User: An arginine juts from a helix between an aspartate and a glutamate on my target, a DUF2795 domain-containing protein from Robbsia. How does my antibody Fv meet that surface?

Target: MATGFHADGQGKPDSMSANLQAALATVSFPANKDRVMDAARESGVSNDVLIALDGLPETDYADADALLHALG

Starting Fv: VH: EVQLVESGGGLIQPGGSLRLSCVVSGFTFSLYAMSWIRQAPGKGLEWVSVIYLLGGTKYADSVKGRFTISRDSSQNTLYLQMNSLRAEDTAVYYCARGGSRRAAWGQGTLVTVSS VL: DIQMTQSPSPLSASVGDRVTITCQASQDINTALNWYQQKPGKAPKLLIHDASKLQAGVPSRFSGSGSGTDFTFTISSLQPEDIATYYCQQNRNYPRTFGGGTKVEIK

Co-folded model of the target and the binder:
């Protein structure tokens, strides 16, 4: 179970992690952050998650793990 | 209904200043990166600047140091402060919401820099 | 900076023709490519995002394909209301850059 590690310190870890994971499951990788952010909005992630995604480098992410690693 | 409405364009002499505004509605302004794009009369499209959710910015080299993008989420308004204007800055300036699928543009405001 | 080279420009065709516009990126942009339609005096309108994904409400005669550096935009049967200038735009890096545009005219 990977919940909580990606959204630590802000809001509900399980809810934020579950919504982000659901969003990433809908993305066809490789993807840039704009496409990921579109999916995240559709999945109802918190504002803090959107802010974190917006702060990511402007590059392609090969898969969900690469994106999550970049979030830290 | 997503709407972006630019204003503040006009005729200005070289070296002058203008501030453009873009009032938005139909979406949560604070949760989108916002951009300015311009189009010189009869020419193509040129990206000018972007502002991210927390206020980070990027600029095209042609405007860096002269233009400042800013946002005021309490008024749902994006700004472009344009200083030291030059003839080559003459263009229709468009306000745009960032995103892949969610990109959206206003109808533009004309800036003419001429003696 | 990523340069976008668009062709042909201009393009003349008859109503009912298949119209094909190409766009080349100077480096790999994956599928981060948008297609815009701009009619005289109007703002650009996004038709296709992510190289091939049609925006809601856009007629099915419009399509896009490609990945990497070579992209194609197609109107399967040109209609009078499709007279416009079409732009590709890469969405991978800043500065965002546009092709030079293809003005589509009726013969």
């Amino acid at each position: 179970m990977a919940t909580g590690f990606h959204a630590d310190g802000q809001g509900k870890p399980d809810s934020m992690s579950a919504n982000l994971q659901a969003a990433l499951a809908t993305v066809s990788f490789p993807a840039n952050k704009d496409r990921v952010m579109d999916a995240a909005r559709e999945s109802g992630v918190s504002n803090d998650v959107l802010i974190a995604l917006d702060g990511l480098p402007e590059t392609d992410y090969a898969d969900a793990d690469a994106l999550l690693h970049a979030l830290g | 209904e997503v709407q972006l409405v630019e204003s503040g364009g006009g005729l200005i002499q070289p070296g002058g200043s203008l501030r453009l505004s873009c009032v938005v509605s139909g979406f949560t302004f604070s949760l989108y990166a916002m951009s300015w794009i311009r189009q010189a009369p009869g020419k193509g499209l040129e990206w000018v600047s972007v502002i991210y959710l927390l206020g980070g910015t990027k600029y095209a080299d042609s405007v860096k140091g002269r233009f400042t993008i800013s946002r005021d989420s309490s008024q749902n308004t994006l700004y472009l402060q344009m200083n030291s204007l030059r003839a080559e800055d003459t263009a229709v300036y468009y306000c745009a919401r960032g995103g892949s699928r969610r990109a959206a543009w206003g109808q533009g405001t004309l800036v003419t820099v001429s003696s | 900076d990523i340069q976008m080279t668009q062709s042909p420009s201009p393009l003349s065709a008859s109503v009912g023709d298949r119209v094909t516009i190409t766009c080349q990126a100077s480096q790999d942009i994956n599928t981060a490519l948008n297609w815009y339609q701009q009619k005289p005096g109007k703002a650009p309108k996004l038709l296709i995002h992510d190289a091939s994904k049609l925006q809601a409400g856009v007629p099915s005669r419009f399509s896009g394909s490609g990945s990497g550096t070579d992209f194609t935009f197609t109107i399967s049967s040109l209609q009078p209301e499709d007279i416009a200038t079409y732009y590709c735009q890469q969405n991978r890096n800043y500065p965002r850059t546009f092709g030079g545009g293809t003005k589509v005219e009726i013969k």

Model: That arginine, R41, rests against heavy Y32. Heavy L31, L53 and L54 cover a patch around target L50 and I51, while binder arginines pair with target D34, E42, E58 and D60. All structures and binding effects here are computed predictions, not measurements. Numbering is sequential along each chain, and binder residues are marked heavy or light.

User: Are heavy Y32R and G99Y together a help, a hindrance, or neither?

Model: A large predicted hindrance. Heavy Y32 originally leans on target R41, and heavy G99 grazes target D34 and D38. The candidate cannot be placed reliably, so charge repulsion and crowding are only possible explanations.

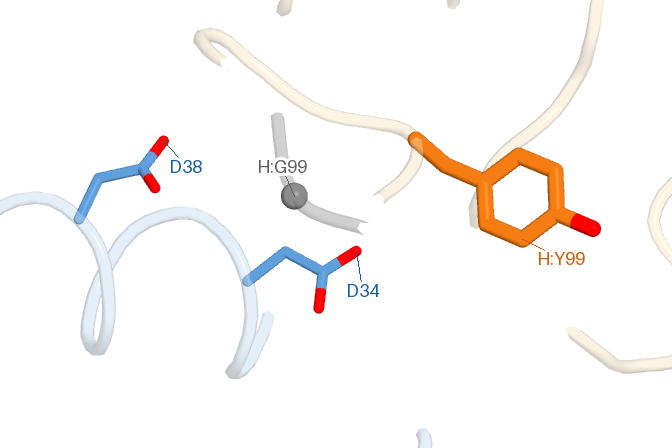
Heavy G99Y overlaid on the earlier pose, with the old side chain gray, the new orange, and target D34 and D38 blue. Here and below, any dashes link polar atoms that lie close in one sampled model; the text goes by what most predictions agree on, which may be fewer bonds.

User: Does heavy Y32M give the target a stronger partner than the running best?

Model: No, a weaker one is predicted. Methionine still touches target R41 from this CDR-H1 position, which suggests that a flat aromatic ring suits the arginine better than a flexible chain.

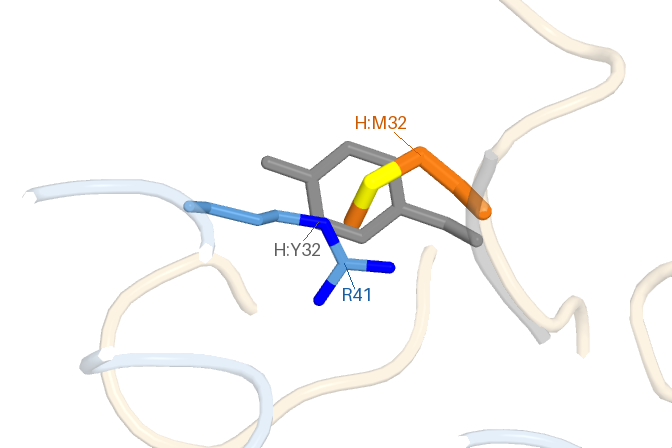
Heavy Y32M beside target R41.

User: Tag heavy Y52F and R102K with light T31W: better, worse or tie.

Model: A predicted tie. Heavy F52 stays against target D54 but lacks the hydroxyl that bonds to target E58. Heavy K102 trades a salt bridge to target E42 for packing and a backbone hydrogen bond to target D38. Light W31 reaches target P30. Gains may offset losses, and the starting design stays.

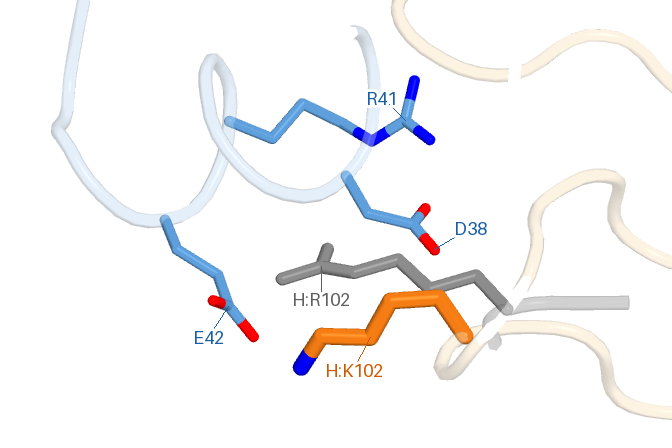
Heavy R102K with target D38, R41 and E42.

User: Gain, loss or no change from heavy L31H and Y32D with light Y94H?

Model: A large predicted loss, with no dependable pose. The original residues pack against target N47, L50, R41 and E58. More polar replacements may weaken that packing, but no single edit can be blamed.

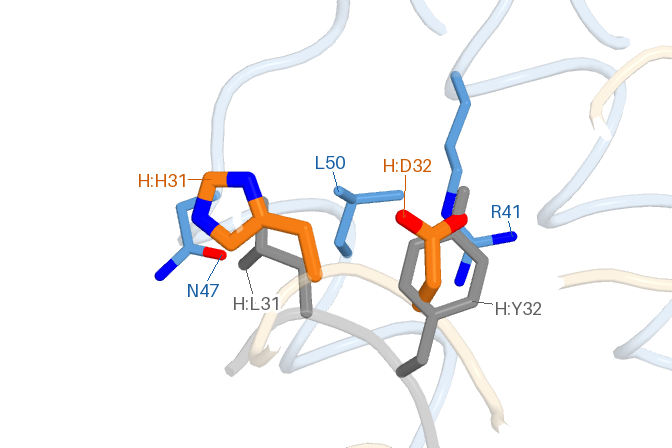
Heavy L31H and Y32D near target R41, N47 and L50.

User: Are heavy Y32N and G99R with light R92L expected to increase affinity?

Model: No, a decrease is expected. Heavy R99 gains a salt bridge to target D34, but heavy N32 hardly reaches target R41. Salt bridges also disappear between light 92 and target D60, and between heavy R102 and target E42.

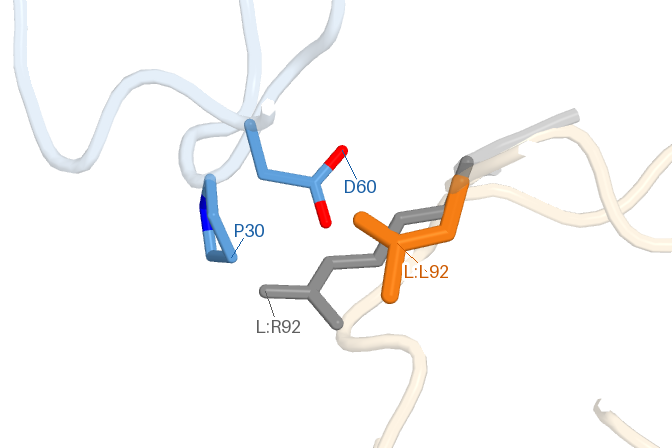
Light R92L near target P30 and D60, with the old binder overlaid on the new pose.

User: Would heavy Y32Q be preferred over the running best?

Model: No, the running best is predicted to bind far better. This edit alone leaves the pose uncertain, strengthening the inference that the ring against target R41 matters.

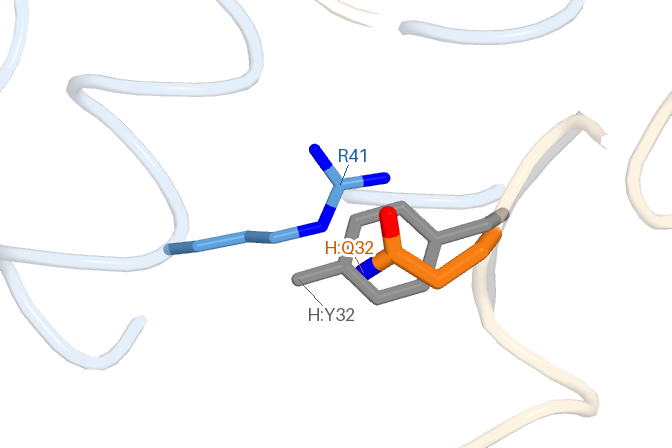
Heavy Y32Q beside target R41.

User: What is your verdict on light R92L alone?

Model: A predicted help, and it becomes the running best. This CDR-L3 position gives up its salt bridge to target D60 and packs against both target T59 and D60. Exposed salt bridges often contribute little, so compact packing may be worth more. The earlier candidate containing this edit presumably suffers from its heavy edits.

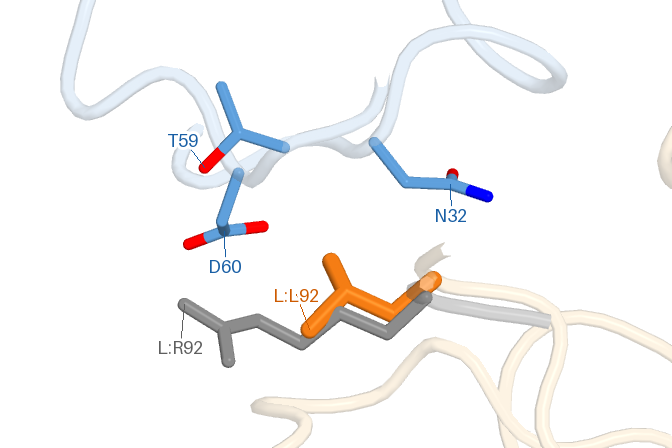
Light R92L with target N32, T59 and D60.

User: Do heavy R101Y and A103P make a stronger partner?

Model: No, a far weaker one in the prediction. Heavy Y101 lies against target D38 and E42 without the arginine's backbone hydrogen bond or salt bridge, and the pose shifts. Heavy 103 has no steady contact either way, though proline could reshape CDR-H3.

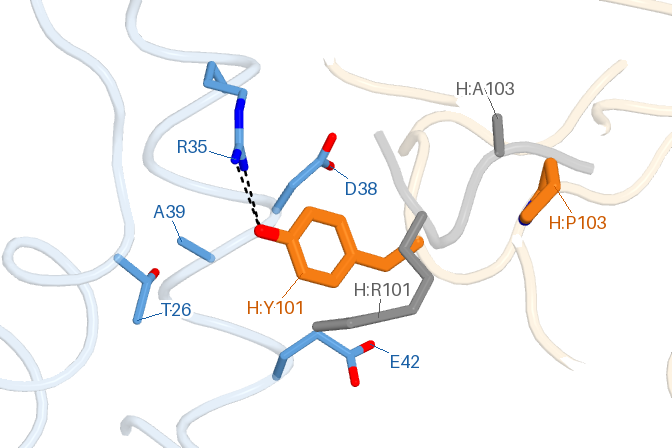
Heavy R101Y and A103P near target D38 and E42, with the old binder overlaid on the new pose.

User: Better, worse or tie for heavy Y32D, L53K and R101F?

Model: Far worse, as modelled, with no trustworthy placement. The edits remove the ring on target R41, the leucine on target L50 and I51, and the charge paired with target E42. Any of these could contribute.

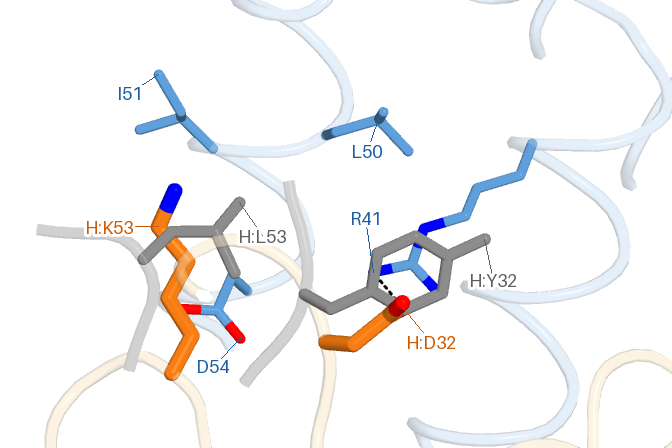
Heavy L53K and Y32D with target R41, L50, I51 and D54.

User: Gain, loss or no change from heavy L53R?

Model: A large computed loss. The CDR-H2 leucine nestles against target L50, I51 and D54, whereas the candidate finds no convincing pose. Despite the aspartate, this patch seems to want a nonpolar side chain.

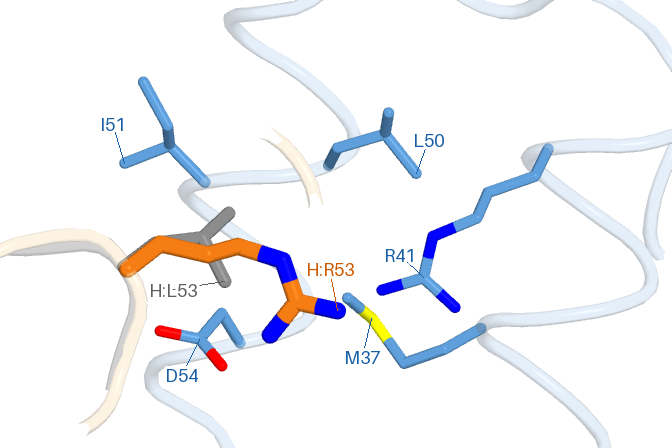
Heavy L53R overlaid on the earlier pose, near target M37, L50, I51 and D54.

User: Should heavy G56K, G98R and R102S increase affinity?

Model: Yes, an increase is expected, and all three join the running best. Heavy R98 forms salt bridges with target D34 and E58, although it sits near target K33. Heavy S102 gives up contact with target R41 and E42 but adds a hydrogen bond to target D38. Heavy K56 makes no lasting contact. Their contributions cannot be separated.

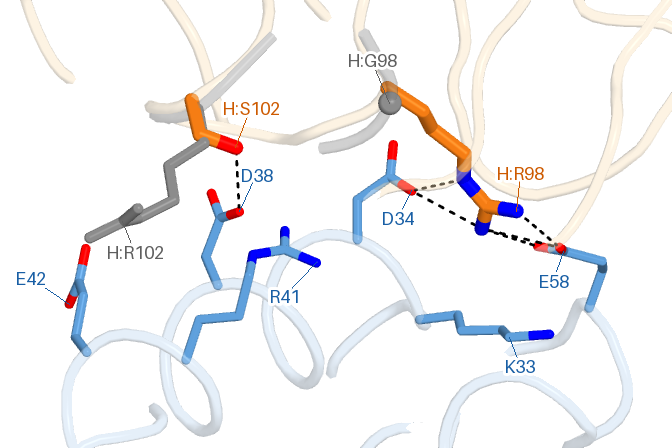
Heavy R102S and G98R with target K33, D34, D38, E42 and E58.

User: Would heavy G99E and S100R with light A32V be preferred?

Model: No, the running best is predicted to bind better. Heavy E99 pairs with target R41 but approaches target D34, while heavy R100 pairs with target D38 but approaches target R35. Each new charge thus meets a like charge, which may outweigh its salt bridge. Light V32 keeps the alanine's contact with target N32.

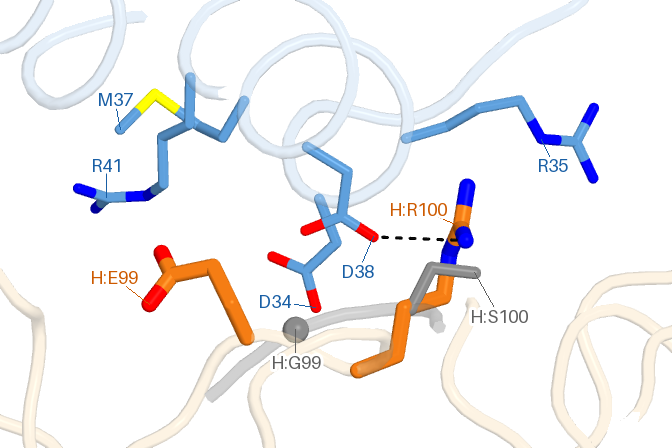
Heavy S100R and G99E among target D34, R35, D38 and R41.

User: Are heavy S102F and light L92F a help, a hindrance, or neither?

Model: A large hindrance, by prediction. Heavy F102 loses the serine's hydrogen bonds to target D38. Light F92 keeps target D60 and gains a backbone bond to target N32, but leaves target T59. Either ring may be too bulky.

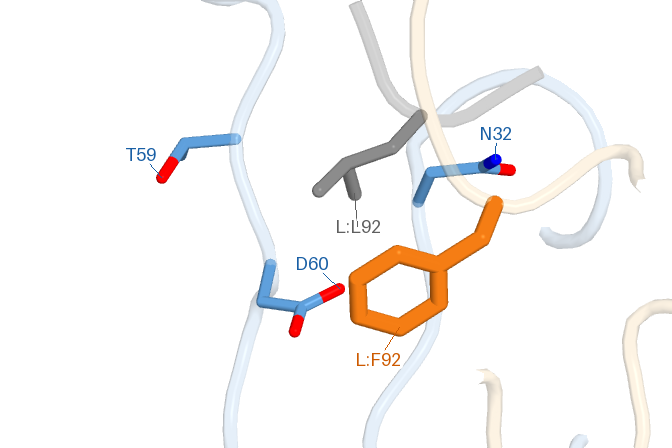
Light L92F with target N32, T59 and D60.

User: Does heavy L53M make a stronger partner?

Model: No, an equivalent one is predicted, so leucine stays. Methionine preserves the packing on target L50, I51 and D54 and the backbone hydrogen bond, consistent with a preference for nonpolar side chains here.

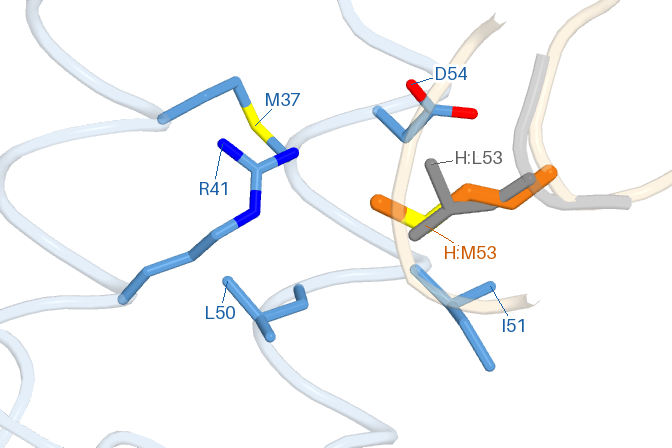
Heavy L53M against target L50, I51 and D54.

User: Tag heavy R98T and S100F with light D50N: better, worse or tie.

Model: A computed tie, so none is kept. Heavy T98 loses the salt bridges to target D34 and E58, and light N50 loses the one to target R35. Heavy F100 adds packing on target D38, which may compensate, or those bridges may be worth little.

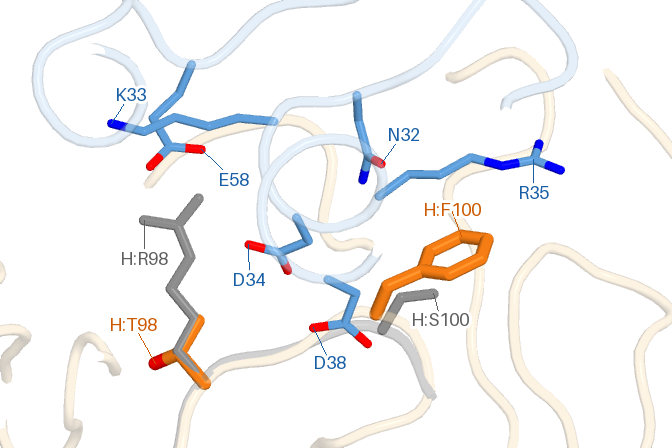
Heavy S100F and R98T with target D34, R35, D38 and E58.

User: Gain, loss or no change from heavy R98V with light A32I?

Model: A predicted gain, and both are kept. Heavy V98 sheds the arginine's salt bridges along with its like-charge encounter with target K33. Light I32 puts a larger side chain on target N32, while light T31 and K53 gain hydrogen bonds to target R35 and S28, respectively. Less repulsion or fuller packing could explain it, but neither edit is tested alone.

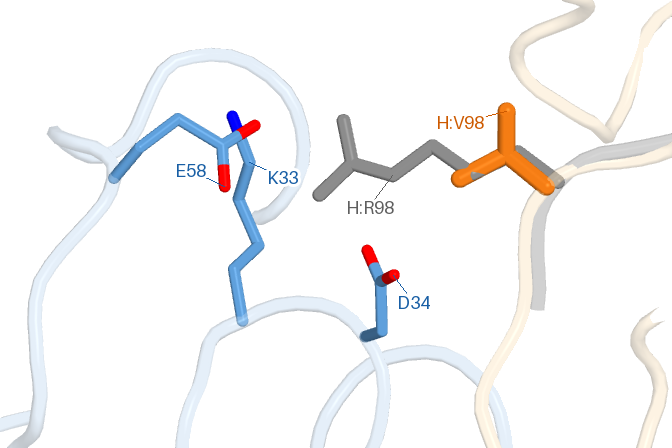
Heavy R98V near target K33, D34 and E58.

User: Which design is best overall?

Model: The one carrying heavy G56K, G98V and R102S with light A32I and R92L. It is predicted to bind far better than the start, with a confidently modelled interface.

Final Fv: VH: EVQLVESGGGLIQPGGSLRLSCVVSGFTFSLYAMSWIRQAPGKGLEWVSVIYLLGKTKYADSVKGRFTISRDSSQNTLYLQMNSLRAEDTAVYYCARVGSRSAAWGQGTLVTVSS VL: DIQMTQSPSPLSASVGDRVTITCQASQDINTILNWYQQKPGKAPKLLIHDASKLQAGVPSRFSGSGSGTDFTFTISSLQPEDIATYYCQQNLNYPRTFGGGTKVEIK

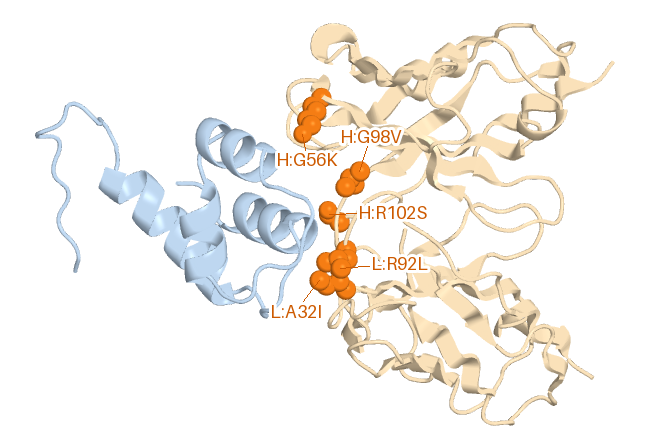
The whole final complex, with the target pale blue, the binder pale orange, and side chains differing from the start as orange spheres.

User: What does this target want from a binder?

Model: The predictions favor tyrosine at heavy 32 against target R41, and leucine or methionine at heavy 53 on target L50 and I51, flanked by heavy L31 and L54. They prefer leucine to arginine at light 92, beside target T59 and D60.

The favored design keeps heavy R101 paired with target E42, light R96 with target D34 and E58, and light D50 with target R35. A small polar residue at heavy 102 and branched nonpolar ones at heavy 98 and light 32 also look suitable, though that evidence comes from combined edits.

The predictions argue against replacing heavy Y32 or charging heavy 53 and, less certainly, against rings at heavy 101 and 102 or new charges at heavy 99 and 100. Where the target's acids and bases lie so close together, an extra salt bridge does not reliably improve predicted binding.